Researcher: The target is a helix-turn-helix protein from Pontibacter, with this sequence: MNITLSDIGEKLIFLRTSLGLSQKNIADAMGVSQTQISKMENGKGGSIDLLLQVFEFYGSTHQVKFVFTDAFEIVMPPQDPTTTLYNNIALEKLTLLEGEISHQFSEVKKLLRLVR

The starting minibinder is: DEEVEAFLEQQEKIADNHDEQSLEGLTLGFLIALEGFMQFASEGRLKSEEQRKRMRRILKKLLERILEMQQ

Structure prediction before any mutation:
């Protein structure tokens, strides 16, 4: 049995789609570009280091486990890990938005103080 | 966690001897290591950054060798 980057990419696509997630969901959660996720899933790019971080992400956040075989199999947990992931993504996005809003308020206040 | 540490030591031995393995043996070793990595991560048992780094290094060694042998 041979393993290629294309084979690994196919397993990542299966994993993501089985969890009902978009490439953007994963990219946002990991803080990488959607293009990097797409290239990795298509076997065309990314470092092995990034690839392994993606597997670690899936294990840690979705409690994905393999049933060991000569084939690359994925066992979905019985709980609802998708809800937990969406909540975590939402919280992270809200935190970033709060920071951006605060920064913009500060910048506008500075400009108003400069205007006579 | 003694089970995680024993697994890491076993997988390090396999990775360190990768030149002595067939492509089929390396492929099986990679799948076993990856399965354990994701299982322990899913159970929150890879709490040490050092353990996570060791595991990623093992997987990287195996996968790099597998890809080289298929050139």
């Amino acid at each position: 049995m041979n393993i290629t980057l294309s084979d690994i990419g196919e397993k990542l696509i299966f994993l993501r789609t089985s969890l009902g997630l978009s490439q953007k969901n994963i990219a946002d959660a990991m803080g990488v570009s959607q293009t990097q996720i797409s290239k990795m899933e298509n076997g065309k790019g990314g470092s092995i280091d990034l690839l392994l971080q993606v597997f670690e992400f899936y294990g840690s956040t979705h409690q994905v486990k393999f049933v060991f075989t000569d084939a690359f199999e994925i066992v979905m947990p019985p709980q609802d890990p998708t809800t937990t992931l969406y909540n975590n993504i939402a919280l992270e996005k809200l935190t970033l938005l709060e920071g951006e809003i605060s920064h913009q308020f500060s910048e506008v206040k500075k400009l108003l103080r400069l205007v006579r | 966690d003694e089970e995680v540490e024993a697994f890491l030591e076993q997988q390090e031995k396999i990775a360190d001897n990768h030149d002595e393995q067939s492509l089929e043996g390396l492929t099986l070793g990679f799948l076993i290591a990856l399965e354990g990595f994701m299982q322990f991560a899913s159970e929150g048992r890879l709490k040490s950054e050092e353990q996570r780094k060791r595991m990623r290094r093992i997987l990287k060694k195996l996968l790099e060798r597998i890809l080289e042998m298929q050139q």

Modeller: Every structure and binding outcome discussed here comes from computation rather than experiment.

Researcher: The first step changes binder Arg56 to Thr. Would the complex be more or less stable?

Modeller: Far less stable, by prediction. Arg56, on the binder's third helix, lies against target Leu52 and Gln53 and forms a salt bridge with target Glu56. Threonine is short and neutral, so it probably cannot replace either the reach or the charge, though the variant has no reliable pose to confirm this. The starting design remains the template, the best design so far, on which each change is made.

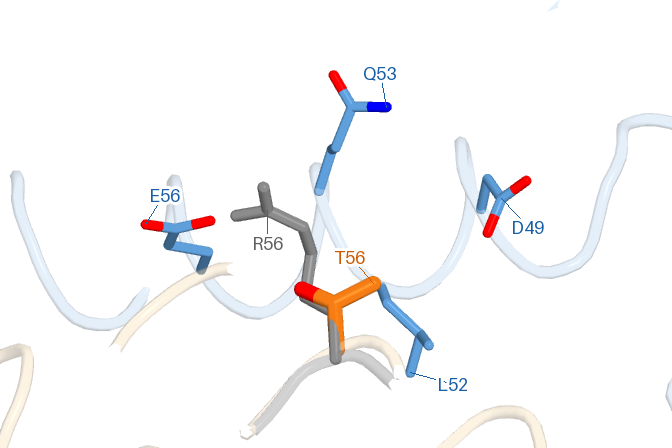
Arg56 to Thr on the earlier pose, with the old side chain gray, the new one orange, and target Asp49, Leu52, Gln53 and Glu56 blue. Here and below, any dashes link polar atoms that lie close in one sampled model; the text follows the consensus of the predictions, so the two can differ.

Researcher: Predict the direction in which binder Lys60 to Gln shifts affinity.

Modeller: Downward, with a large predicted drop. Lys60, one turn along the same helix, touches target Ile48 and pairs with the negative charge of target Asp49. The variant cannot be placed with confidence. Glutamine is polar but uncharged, so loss of the salt bridge is the likely cause.

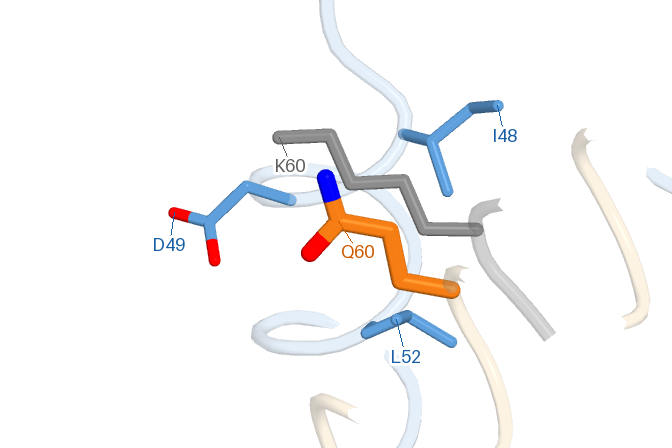
Lys60 to Gln, beside target Ile48, Asp49 and Leu52.

Researcher: I'm curious whether binder Leu67 to Met leaves the target bound more firmly than the template does.

Modeller: No, less firmly in the prediction. Leu67 sits near the end of helix 3 against target Leu5. Methionine is also hydrophobic, but it is unbranched and more flexible, and may fit that spot less snugly. Its own contacts are uncertain.

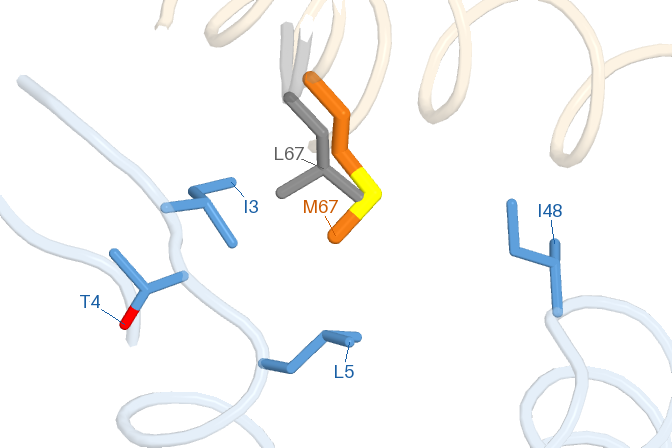
Leu67 to Met, with target Ile3, Thr4, Leu5 and Ile48.

Researcher: Does Arg56 to Val give the binder better affinity than the template has?

Modeller: No, predicted affinity is much poorer, and no dependable pose emerges. Valine could in principle suit target Leu52, but it cannot form arginine's salt bridge to target Glu56. A small polar residue and a small nonpolar one fare alike here, which suggests that length, positive charge or both matter.

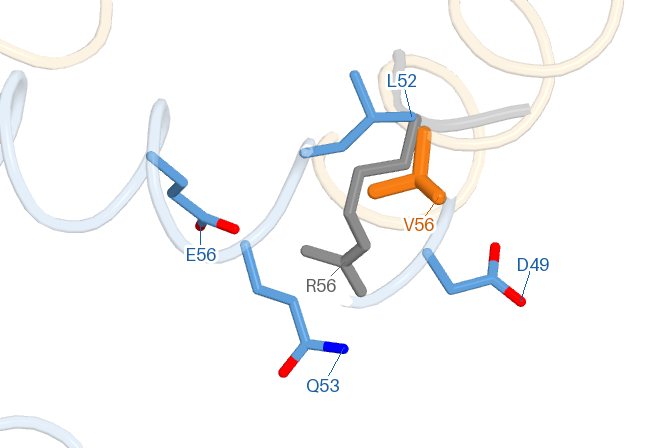
Arg56 to Val on the earlier pose, near target Leu52, Gln53 and Glu56.

Researcher: Might the binder with Arg52 to His be expected to bind more poorly?

Modeller: Yes, far poorer binding is expected. Arg52, on helix 3, is the binder's other salt-bridge partner for target Glu56. Histidine is shorter and mostly uncharged at neutral pH. Its placement is unresolved, but the result suggests that binder Arg56 alone is not enough at this acidic site.

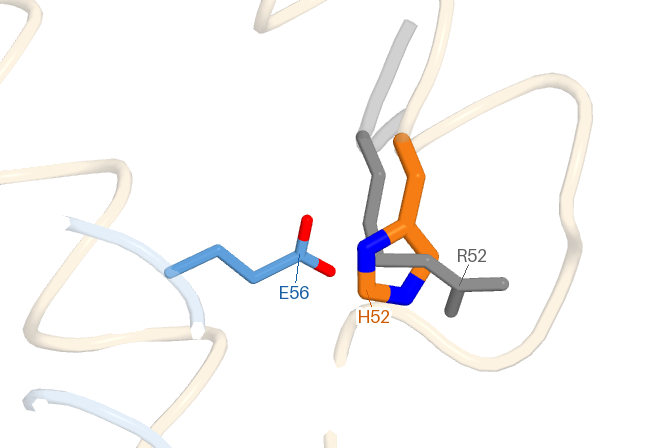
Arg52 to His, next to target Glu56.

Researcher: How's binding affected by binder Glu24 to Trp?

Modeller: Very negatively, according to the prediction. Glu24, on helix 2, only grazes target Met1, and the variant has no trustworthy pose, so the contacts don't explain the size of the loss. A bulky indole ring might crowd the start of the target chain.

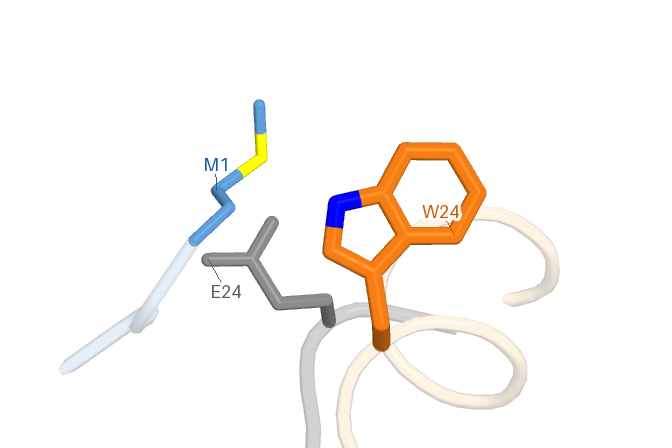
Glu24 to Trp, near target Met1.

Researcher: If Met38 to Leu went into the binder, would the complex be more or less stable?

Modeller: Less stable, as modelled. Met38 extends from helix 2 to the rings of target Phe55 and Phe66. Where leucine would sit is unclear. It keeps the hydrophobic character, but its shorter, branched side chain may follow those rings less well than flexible methionine does.

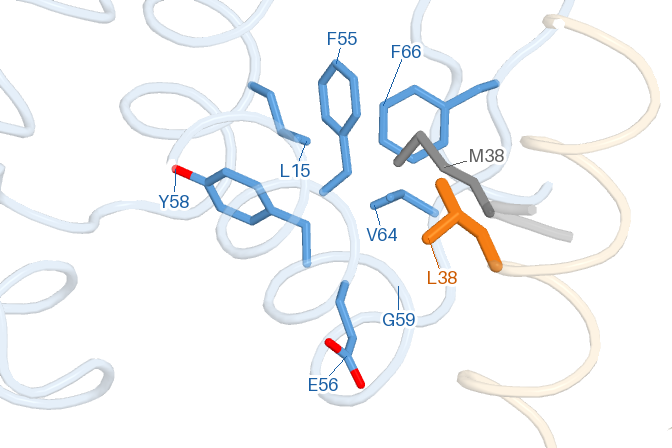
Met38 to Leu, among target Phe55, Tyr58, Val64 and Phe66.

Researcher: Which way does binder Glu35 to Leu shift affinity?

Modeller: Sharply downward, the prediction says. Glu35, on helix 2, rests against target Phe66 and Phe68, so a hydrophobic replacement might seem a natural match. Yet the variant finds no convincing pose. The branched leucine may fit badly there, but the old contacts don't settle the reason.

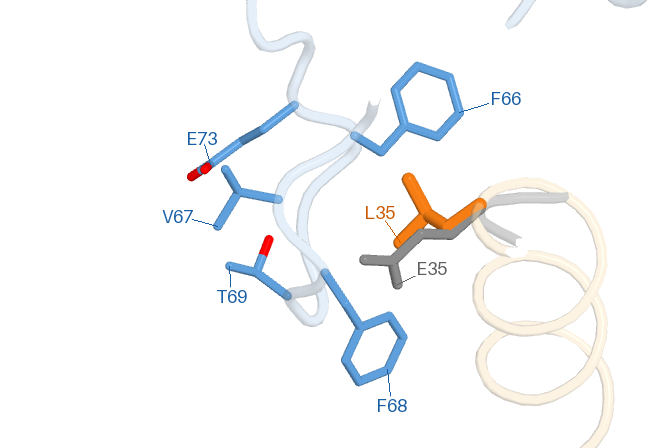
Glu35 to Leu on the earlier pose, beside target Phe66, Val67 and Phe68.

Researcher: Does binder Lys60 to His leave the target held more firmly?

Modeller: No, a weaker hold is predicted, with an uncertain binding geometry. The loss is smaller than with glutamine, but neither replacement offers lysine's long chain beside target Ile48 and its dependable positive charge for target Asp49. Both results point toward that salt bridge.

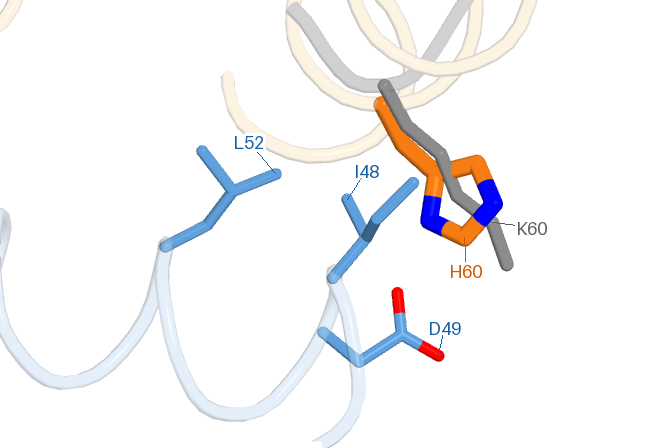
Lys60 to His, with target Ile48, Asp49 and Leu52.

Researcher: Does binder Leu34 to Trp improve on the template's affinity?

Modeller: No, computed affinity is poorer. Leu34, in the middle of helix 2, meets target Phe55, Phe66 and Phe72. Aromatic rings can pack well together, but they need room, and tryptophan is probably too large for this space. Its contacts can't be assigned reliably.

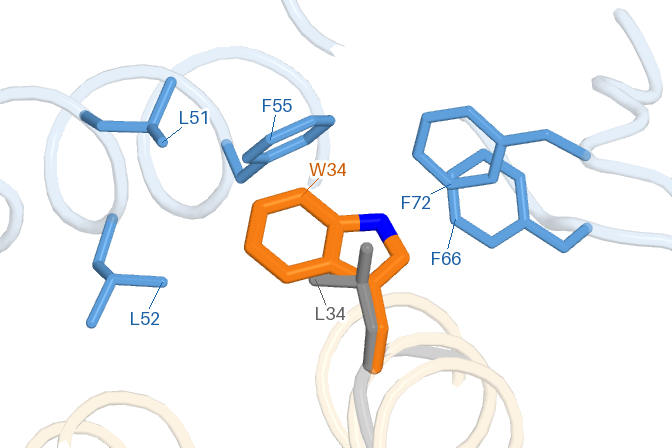
Leu34 to Trp on the earlier pose, among target Leu52, Phe55, Phe66 and Phe72.

Researcher: Might binder Leu34 to Tyr be expected to weaken binding?

Modeller: Yes, weaker binding is expected, again without a well-defined pose. Tyrosine brings a rigid ring and a polar hydroxyl to the position facing those three target phenylalanines. Together with tryptophan, it suggests that this patch prefers a compact aliphatic side chain.

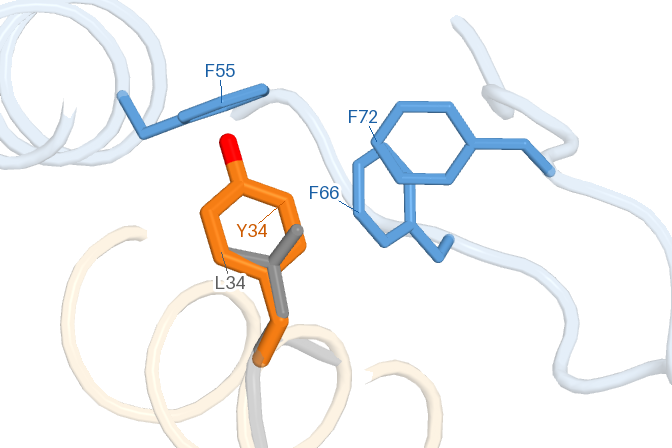
Leu34 to Tyr on the earlier pose, facing target Phe55, Phe66 and Phe72.

Researcher: How's binding affected by binder Ile32 to Thr?

Modeller: Positively: predicted binding improves, and this variant becomes the template. Ile32, on helix 2, leans on target Phe68, whereas threonine makes no lasting contact with the target. Binder Thr27 also stops packing against target Met1. Those losses don't explain a gain. Possibly a smaller, more polar residue is better suited to this edge of the interface.

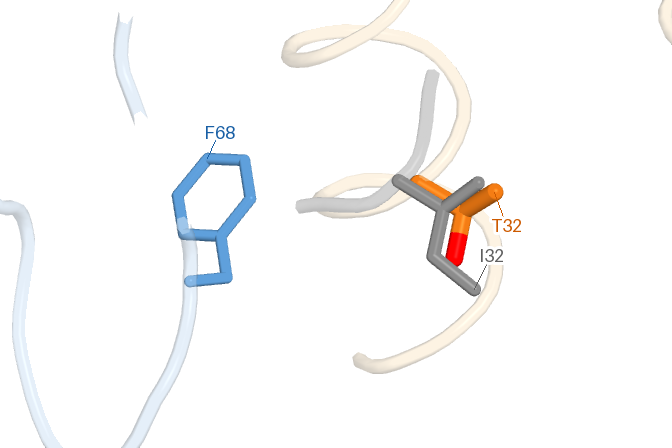
Ile32 to Thr, near target Phe68.

Researcher: With Thr27 to Leu in the binder, would the complex be more or less stable?

Modeller: Much less stable in the prediction, so Thr27 stays. In the current template this helix 2 residue touches target Ile3, and in the starting design it also hydrogen-bonds to the backbone of target Met1. Leucine's side chain cannot form such a bond and may be a poor neighbour for exposed backbone, though there is no firm pose to check.

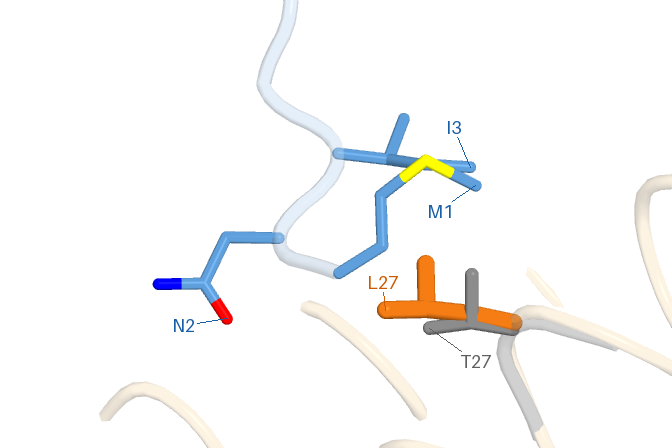
Thr27 to Leu on the earlier pose, beside target Met1, Asn2 and Ile3.

Researcher: Predict the direction in which binder Ala41 to Leu moves affinity.

Modeller: Upward; affinity is predicted to rise. Ala41, late in helix 2, contacts target Gly59 and Ser60, while leucine lies against target Glu56 and Gly59. Glycine has no side chain, so it plausibly leaves a hollow that leucine fills better.

Elsewhere, binder Thr27, Leu34 and Met38 pick up contacts with target Met1, Phe66 and Tyr58, respectively, while binder Leu31 and Arg56 lose theirs with target Phe72 and Gln53. Some of the benefit may therefore come from the interface resettling. Leu41 joins Thr32 in the template.

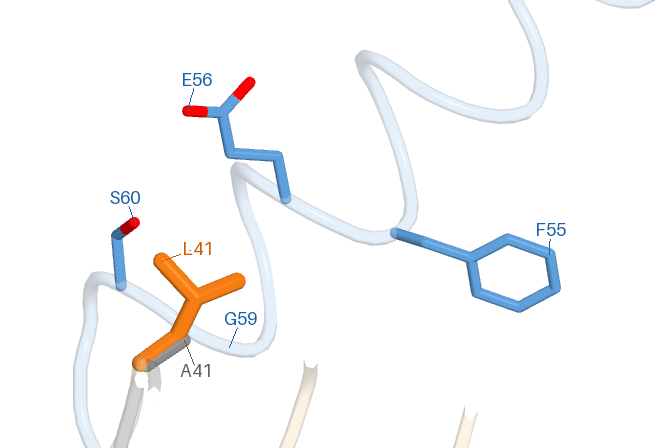
Ala41 to Leu, with the old binder overlaid on the new pose near target Phe55, Glu56, Gly59 and Ser60.

Researcher: I'm curious whether binder Leu28 to Gln tightens the hold on the target.

Modeller: No, the predicted hold is about as firm, and the template keeps Leu28. This helix 2 leucine touches target Phe68, while glutamine finds no consistent partner. Other contacts are traded: for example, binder Leu34 exchanges target Phe66 for Phe68, and binder Met55 takes over from binder Phe37 at target Glu56. The Leu28 contact seems dispensable, or these shifts make up for it.

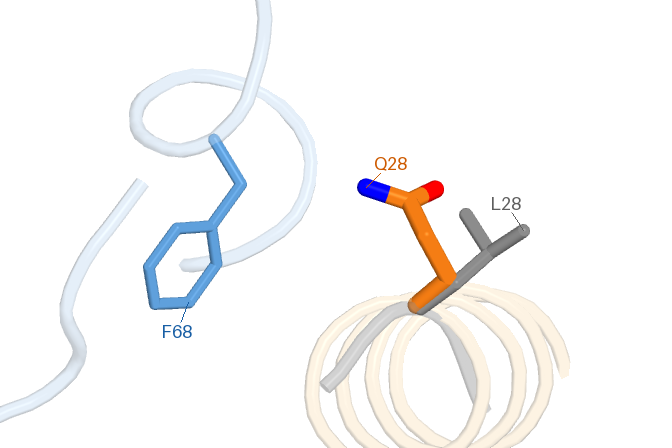
Leu28 to Gln, next to target Phe68.

Researcher: Does Thr27 to Lys give the binder better affinity than the template has?

Modeller: Yes, predicted affinity is better, and Lys27 is carried forward. Threonine rests against target Met1 and Ile3; lysine keeps the Ile3 contact and hydrogen-bonds to the Met1 backbone. Its hydrocarbon stem and polar tip may serve both needs, where leucine could serve only one. Binder Met38 also trades target Gly59 for Lys65, binder Lys60 reaches target Leu52, and binder Ile66 meets target Ile3, so the hydrogen bond may not be the whole explanation.

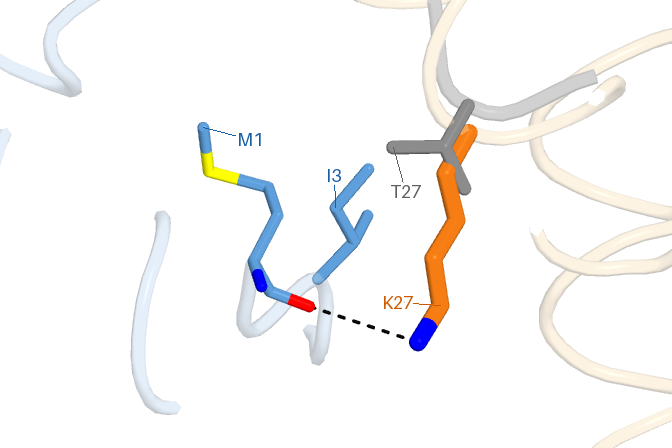
Thr27 to Lys, with target Met1 and Ile3.

Researcher: Might the binder with Ile66 to Val be expected to bind more poorly?

Modeller: No, similar binding is expected. At this position late in helix 3, both side chains touch target Ile3. Valine is one carbon smaller but still branched and hydrophobic, which apparently suffices. The template retains Ile66.

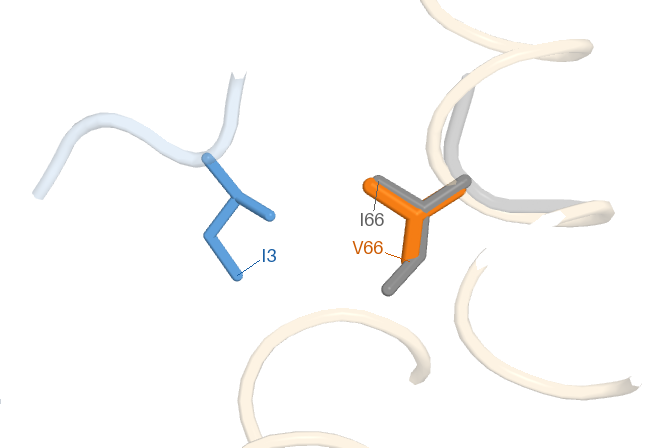
Ile66 to Val, with the old binder overlaid on the new pose beside target Ile3.

Researcher: How's binding affected by binder Glu35 to Gly?

Modeller: Hardly at all, by prediction, so Glu35 stays. Glutamate lies along target Phe66 and Phe68, while glycine merely brushes Phe66. Binder Met38 regains target Gly59, and binder Lys60 loses target Leu52. The glutamate side chain thus seems to add little. The earlier loss with leucine more likely reflects what leucine introduces, although that change is made on a different template.

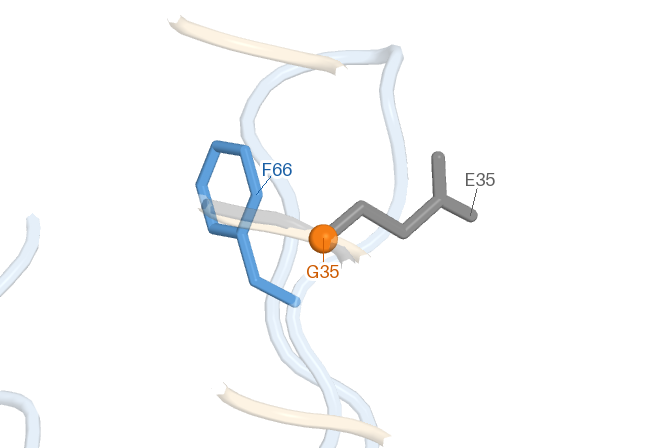
Glu35 to Gly, with the old binder overlaid on the new pose near target Phe66.

Researcher: Which design comes out best overall?

Modeller: The one combining Ile32 to Thr, Ala41 to Leu and Thr27 to Lys. It is predicted to bind far better than the starting design, with a confidently modelled interface. Its sequence is: DEEVEAFLEQQEKIADNHDEQSLEGLKLGFLTALEGFMQFLSEGRLKSEEQRKRMRRILKKLLERILEMQQ

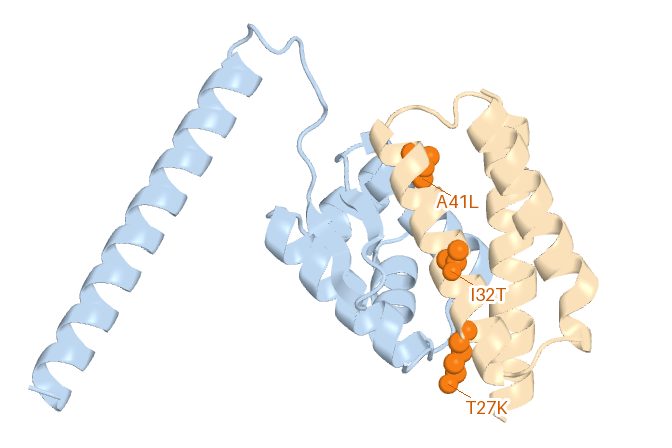
The whole final complex, with the target pale blue, the binder pale orange, and the changed side chains Lys27, Thr32 and Leu41 as orange spheres.

Researcher: What does this target want from a binder?

Modeller: The predictions favor a closely fitted hydrophobic face on binder helix 2. Binder Leu31, Leu34 and Met38 cover the patch formed by target Phe55, Phe66 and Phe68, with leucine preferred over large aromatics at 34 and methionine over leucine at 38. Binder position 41 has room for leucine against target Glu56 and Gly59.

On helix 3 they favor long, positive side chains: binder Arg52 and Arg56 for target Glu56, and binder Lys60 for target Asp49. Near the start of the target chain, they favor binder Leu67 against target Leu5, and a residue at binder position 27 that can both pack and hydrogen-bond, with lysine the best of those tried.

The edges of the binder's face are more forgiving, with threonine preferred at 32 and Gln28, Gly35 and Val66 each tolerated. The predictions argue against removing the salt bridges, putting large rings at binder positions 24 or 34, or placing leucine at 27 or 35 simply because hydrophobic target residues lie nearby.